The target is a DUF465 domain-containing protein from Myxococcia.

Target sequence: MSKQHARTIPQDRTRSHLEKKHAELSDRVEALDSRISLTPSEELELHQLKKQKLWAKDALESVG

Starting binder sequence: MSEAERLLERVIEEMRRRLGPEEAEAHLRIVERRGMSIEDALQYARFLVLMYLDDPGLSPEERRSARELARLIAAAKREYERRFLQ

Structure prediction before any mutation:
């Protein structure tokens, strides 16, 4: 039963990369979110960064 | 099933094949828990595969499989954008 045919992407390195990505996204979100006003392009960037931060956290939970 | 849902289903099937059914199902549960739109689910899938490709330790086989999955997701996203965001 040790043969896991369907898994082709390593899990433990994935966790480390996701943790780093989440921290980077969190820092970028905080930098923009703390400003009093944002340009339209910065508003779009903040929205995308918040989604990616959430996705990184969710993915960390799935790799367990 | 709408055409947009069929695009997403193709991506999910490829995720099951390349990531394994257990991991693919875990990501599908996240999509369902968050109530993601089809557009967001496709963007989530792209995020995951690009993150996997960012790992320098992938074997050639692992990298090839992830690249093929990335191509399939990109095609689904382009078709979604062409049909539903114009």

All structures and binding effects described here are computed, not measured in a laboratory.

I need a binder at least as good as the starting design. Does the M51V variant clear that bar? Yes, it is predicted to surpass it. With Met51 in helix 3, the binder has no reliable placement on the target, whereas Val51 rests against target His17, Leu18 and Lys21. A compact, branched side chain may fit this patch better than a long, flexible one. This variant becomes the baseline, the design on which further mutations are made and judged.

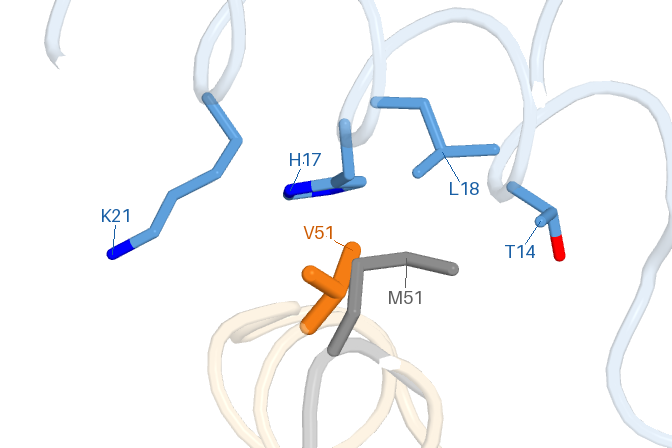
M51V, with the old side chain in gray, the new one in orange, and target Thr14, His17, Leu18 and Lys21 in blue. These views use one predicted model apiece and draw its polar contacts as dashes; only those that persist from model to model count as bonds in the text.

What does E23A+D55Q do to the strength of the complex? It weakens it greatly in the prediction. Binder Glu23 only grazes the target, but loop residue Asp55 forms a salt bridge with target Arg13 and a hydrogen bond to His17. The variant has no dependable binding position. Losing the Asp55 charge is a plausible cause, though the mutations are not separated here.

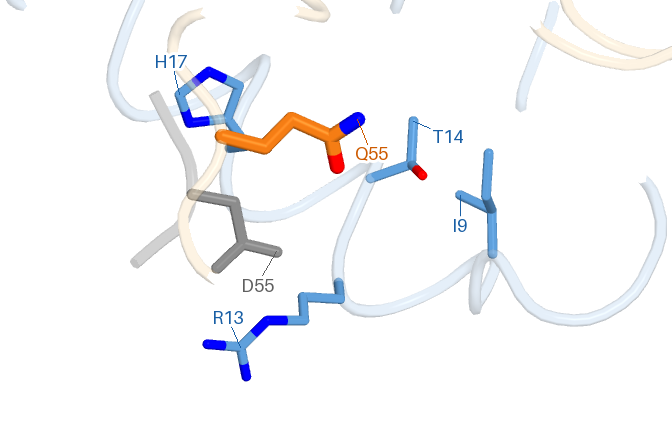
D55Q beside target Ile9, Arg13, Thr14 and His17.

Does D54E leave binding unchanged? Yes, predicted binding is about the same. Asp54 in binder helix 3 brushes target His17, while the longer Glu54 reaches target Lys21 to form a salt bridge. Exposure to water and greater flexibility may offset the attraction. The baseline keeps Asp54.

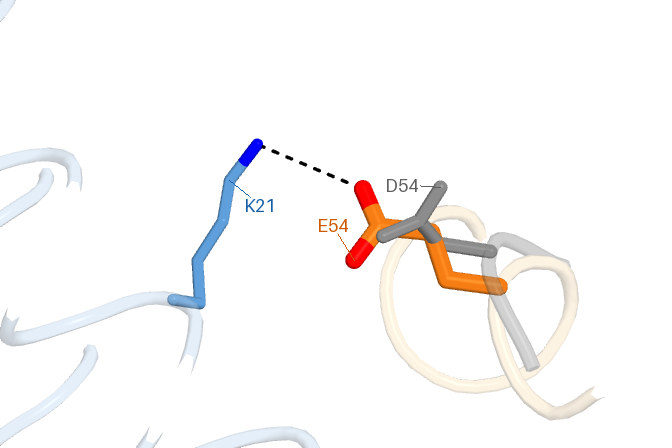
D54E beside target Lys21.

How does R17E alter the interaction between the binder and the target? It leaves the modelled interaction essentially unaltered. Arg17 in binder helix 1 skims target Ala6 and Thr8, and Glu17 skims only Ala6. Such marginal contact probably explains why a charge reversal is tolerated. The mutation is not kept.

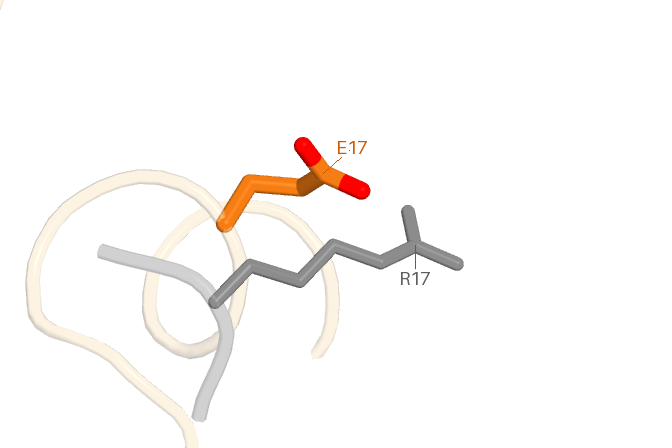
R17E, with no target residue near enough to be drawn.

Good or bad for binding: Y52E? Neither, by the prediction. Tyr52 in binder helix 3 lies against target Ile9 and Thr14, while Glu52 retains only Ile9. Elsewhere, target Arg7 trades a salt bridge with binder Glu61 for one with Glu23, and binder Arg18 and Leu19 let go of Ile9. The aromatic ring appears dispensable, but the baseline stands.

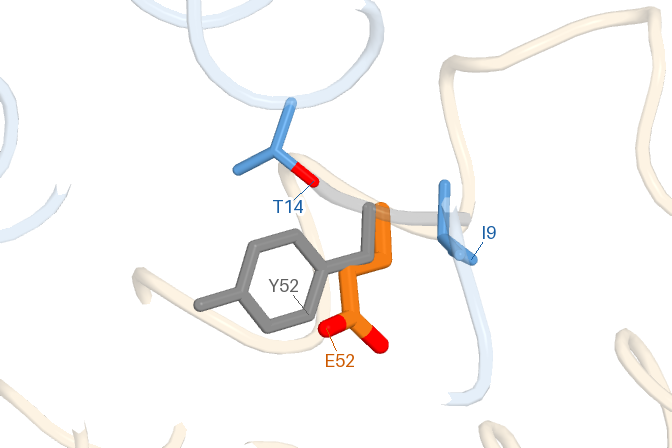
Y52E with target Ile9 and Thr14.

I need a binder at least as good as the baseline. Does R18H qualify? Yes, it is predicted to match the baseline, without replacing it. In binder helix 1, Arg18 and His18 both make a hydrogen bond to target Ile9. The bond joins the two backbones, which probably makes the side chain unimportant.

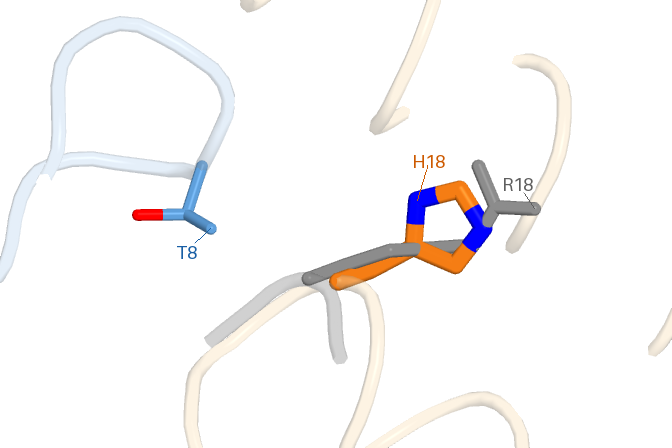
R18H next to target Thr8.

What does Y44M+G57D do to the strength of the complex? Nothing notable is predicted. Met44 in binder helix 3 leans on target Trp55 as Tyr44 does. In the binder loop, Asp57 only grazes target Arg13, giving up the backbone hydrogen bond made by Gly57. That bond seems expendable in this pairing, and neither mutation is carried forward.

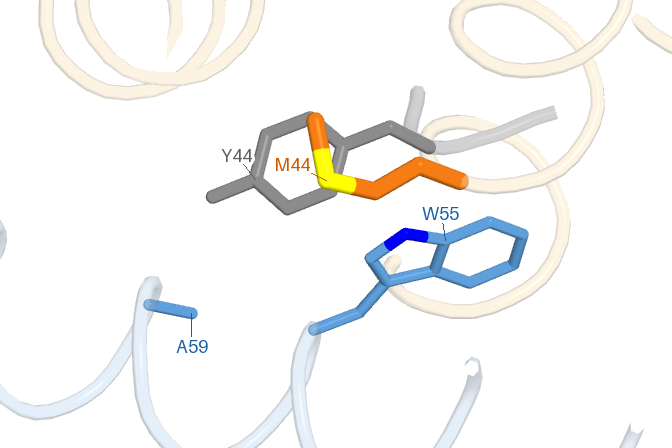
Y44M with target Trp55 and Ala59.

Does L19H+Y44M leave binding unchanged? Yes, computed binding holds roughly level, and the baseline stays. Leu19 in binder helix 1 packs against target Ile9, whereas His19 just reaches target Arg7, and binder Arg18 and Tyr52 also lose their hold on Ile9. Binder Met44 again meets target Trp55, suggesting that a long nonpolar side chain can stand in for the ring.

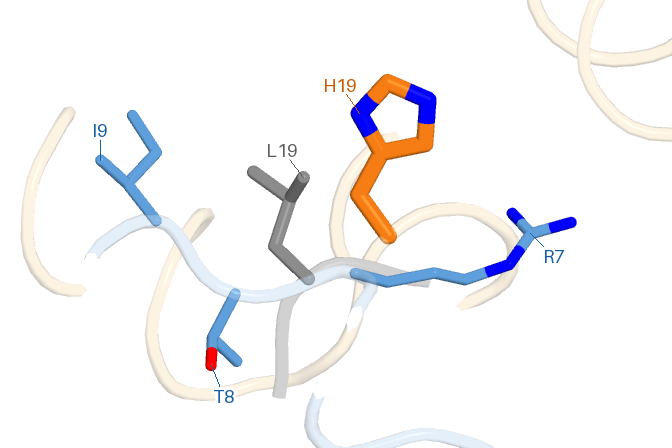
L19H near target Arg7, Thr8 and Ile9.

How does R34I+E62M alter the interaction? The predicted interaction is sharply diminished, with no reliable docking left. Arg34 in binder helix 2 touches target Leu54 and pairs with Asp58, while Glu62 in binder helix 4 touches target Pro10 and pairs with Arg13. Nonpolar replacements can form neither salt bridge, and either loss or both could be responsible.

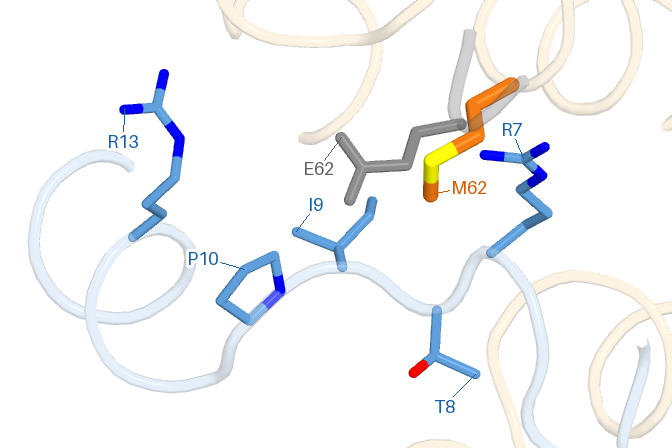
E62M among target Arg7, Thr8, Ile9, Pro10 and Arg13.

Good or bad for binding: R33H? Neither, as modelled, so it is not adopted. Arg33 in binder helix 2 forms a salt bridge with target Asp58, while His33 makes no lasting contact. Neighbouring Arg34 also pairs with Asp58, which may make the first bridge redundant.

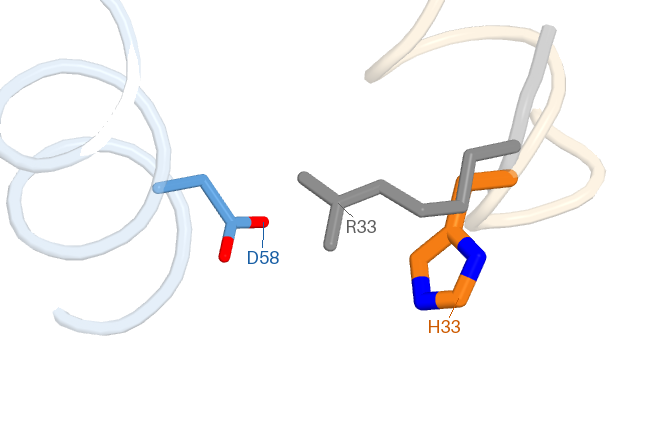
R33H opposite target Asp58.

Does M36Y+V51Y give a binder at least as good as the baseline? No, it is predicted to fall far short. Binder loop residue Met36 sits against target Trp55, and binder Val51 against target His17, Leu18 and Lys21. With both tyrosines, no convincing complex emerges. Crowding at position 51 would agree with valine outperforming methionine, but M36Y may also contribute.

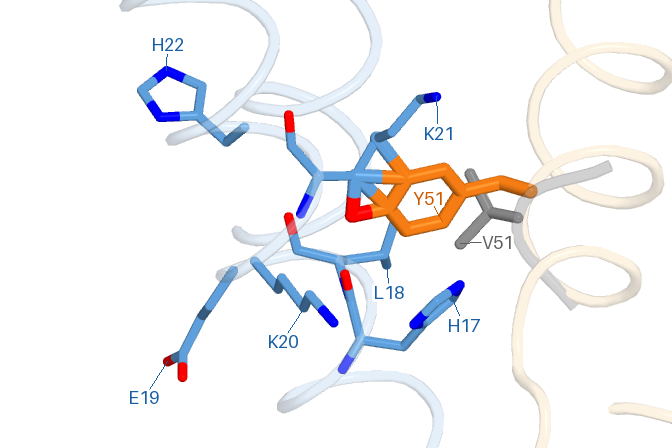
V51Y beside the target stretch from His17 to His22.

What does L19K+A26G do to the strength of the complex? It weakens the modelled complex. Binder Lys19 gives up the packing of Leu19 against target Ile9, while Ala26 and Gly26 in binder helix 2 both merely brush target Ser62. The His19 variant loses the same packing harmlessly, so that loss is not a sufficient explanation. Lysine may be repelled by nearby target Arg7, or glycine may loosen the helix.

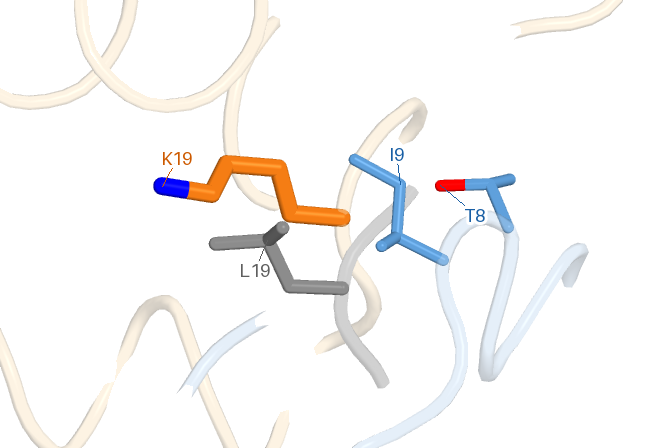
L19K near target Thr8 and Ile9.

Does Y44V leave binding unchanged? No, predicted binding goes down. Val44 still touches target Trp55, but the binder shifts. Its Arg18 and Leu19 release target Ile9 and its Tyr52 leaves Thr14, although its Arg33 gains a salt bridge to target Glu61. Since methionine is tolerated here, valine may be too short to meet Trp55 without displacing the binder.

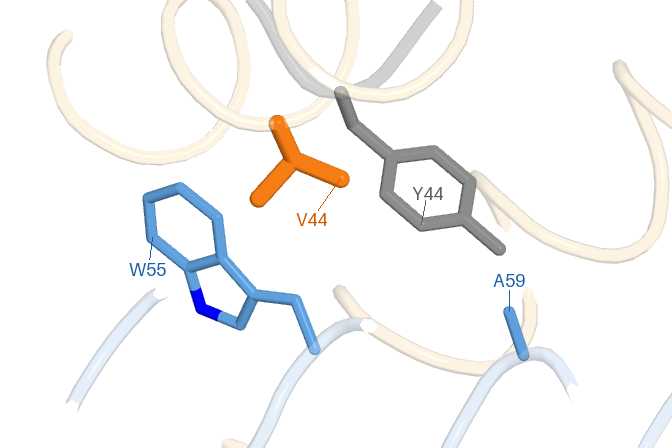
Y44V with target Trp55 and Ala59.

How does D55N alter the interaction? The computed interaction is diminished. Binder Asn55 still packs against target His17 and has a backbone hydrogen bond to it, but the salt bridge from Asp55 to target Arg13 disappears. Binder Val51 also loses touch with His17. Asparagine is nearly the same shape as aspartate, so the result points to the negative charge.

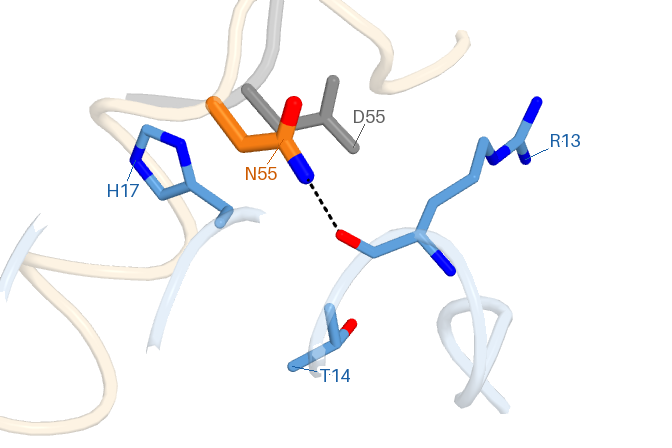
D55N beside target Arg13, Thr14 and His17.

Good or bad for binding: D40G+D55Q? Bad, according to the prediction. Asp40 in binder helix 3 pairs with target Lys51, whereas Gly40 only skims Trp55. Binder Gln55 rests on target Ile9 and His17 without the salt bridge or hydrogen bond of Asp55, and the binder moves. This fits a need for charge at position 55, but the share owed to D40G is unknown.

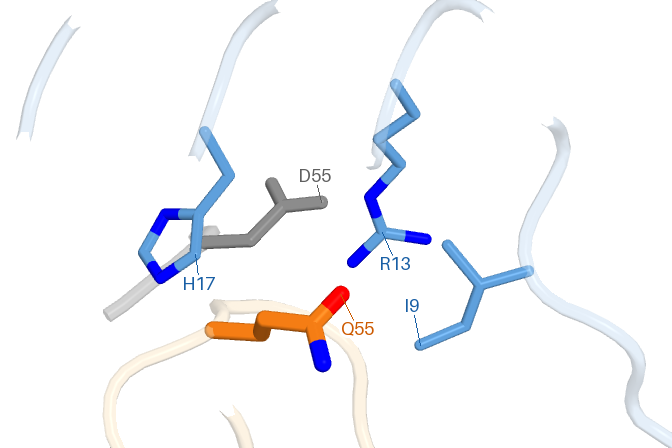
D55Q with target Ile9, Arg13 and His17.

I need a binder at least as good as the baseline. Does I30V+Y52D clear that bar? Yes, it is predicted to surpass it by a wide margin. Val30 in binder helix 2 lies against target Asp58, as Ile30 does. Binder Asp52 keeps the contact with target Ile9 and replaces tyrosine's packing against Thr14 with a hydrogen bond.

Helix 2 also engages more closely: its Glu23 pairs with target Arg7 and meets Val63, and its Ala26 settles against target Ser62. Some contacts elsewhere with target Ile9 and Leu25 lapse. Because Y52E is neutral, any benefit from Asp52 probably reflects its shorter reach more than charge alone, though neither mutation can be credited separately. Both join the baseline.

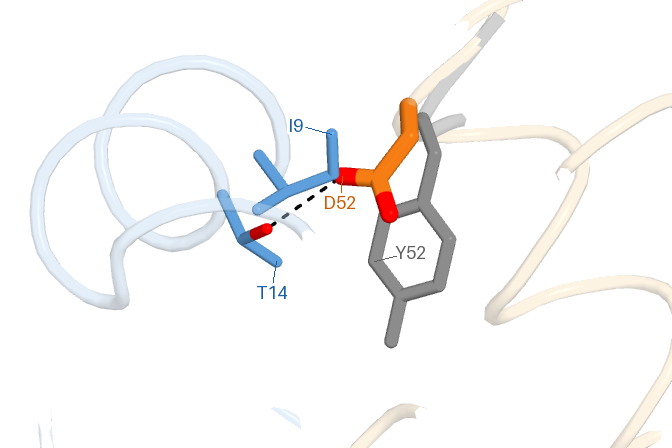
Y52D with target Ile9 and Thr14.

What does V30D+D55N do to the strength of the complex? It is predicted to weaken it severely, leaving no trustworthy binding position. Binder Asp30 would put a negative charge where Val30 touches target Asp58, and binder Asn55 removes the charge that pairs with target Arg13. D55N alone harms the earlier baseline, and repulsion at position 30 may add to the damage.

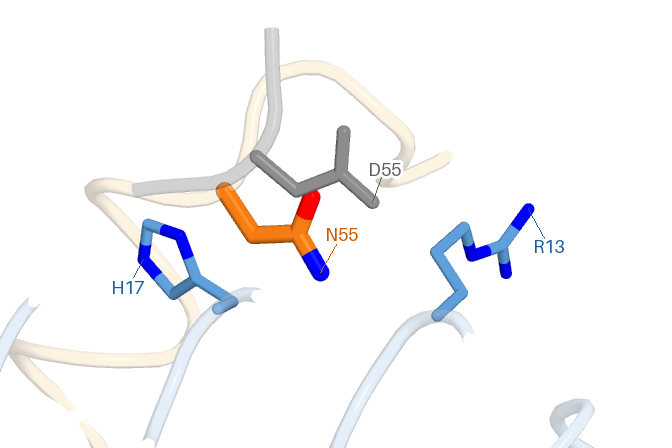
D55N next to target Arg13 and His17.

The best design overall carries I30V+M51V+Y52D. It is predicted to bind far better than the starting design, with a confidently modelled interface.

Final binder sequence: MSEAERLLERVIEEMRRRLGPEEAEAHLRVVERRGMSIEDALQYARFLVLVDLDDPGLSPEERRSARELARLIAAAKREYERRFLQ

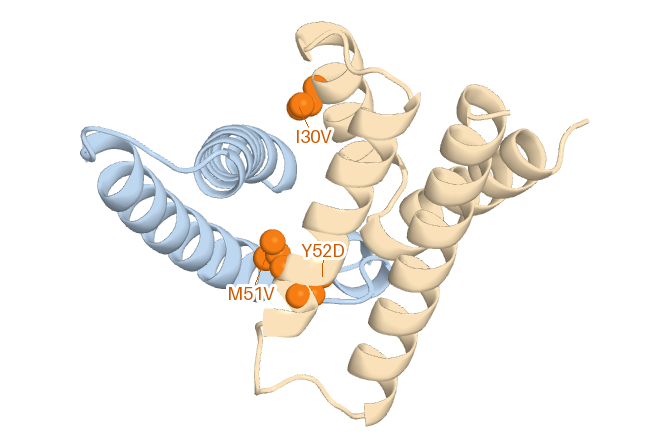
The whole final complex, with the target in pale blue, the binder in pale orange, and side chains that differ from the start as orange spheres.

Against this target, the predictions favor a nonpolar centre flanked by complementary charges. In the centre, a compact binder Val51 meets target His17 and Leu18, and binder Phe47, never varied, spans target Leu18 and Trp55. Binder position 44 appears to need the reach of tyrosine or methionine toward Trp55. Binder Val30 and Asp52 are favored together, with Asp52 hydrogen bonding to target Thr14.

Among the charges, binder Asp55 facing target Arg13 and His17 has the clearest support. Binder Arg34, Asp40 and Glu62, paired with target Asp58, Lys51 and Arg13 respectively, also look worth keeping, though that evidence comes from combined mutations. The predictions argue against a neutral amide at position 55 or a short side chain at 44 and, less certainly, against bulk at 51 or an acid at 30.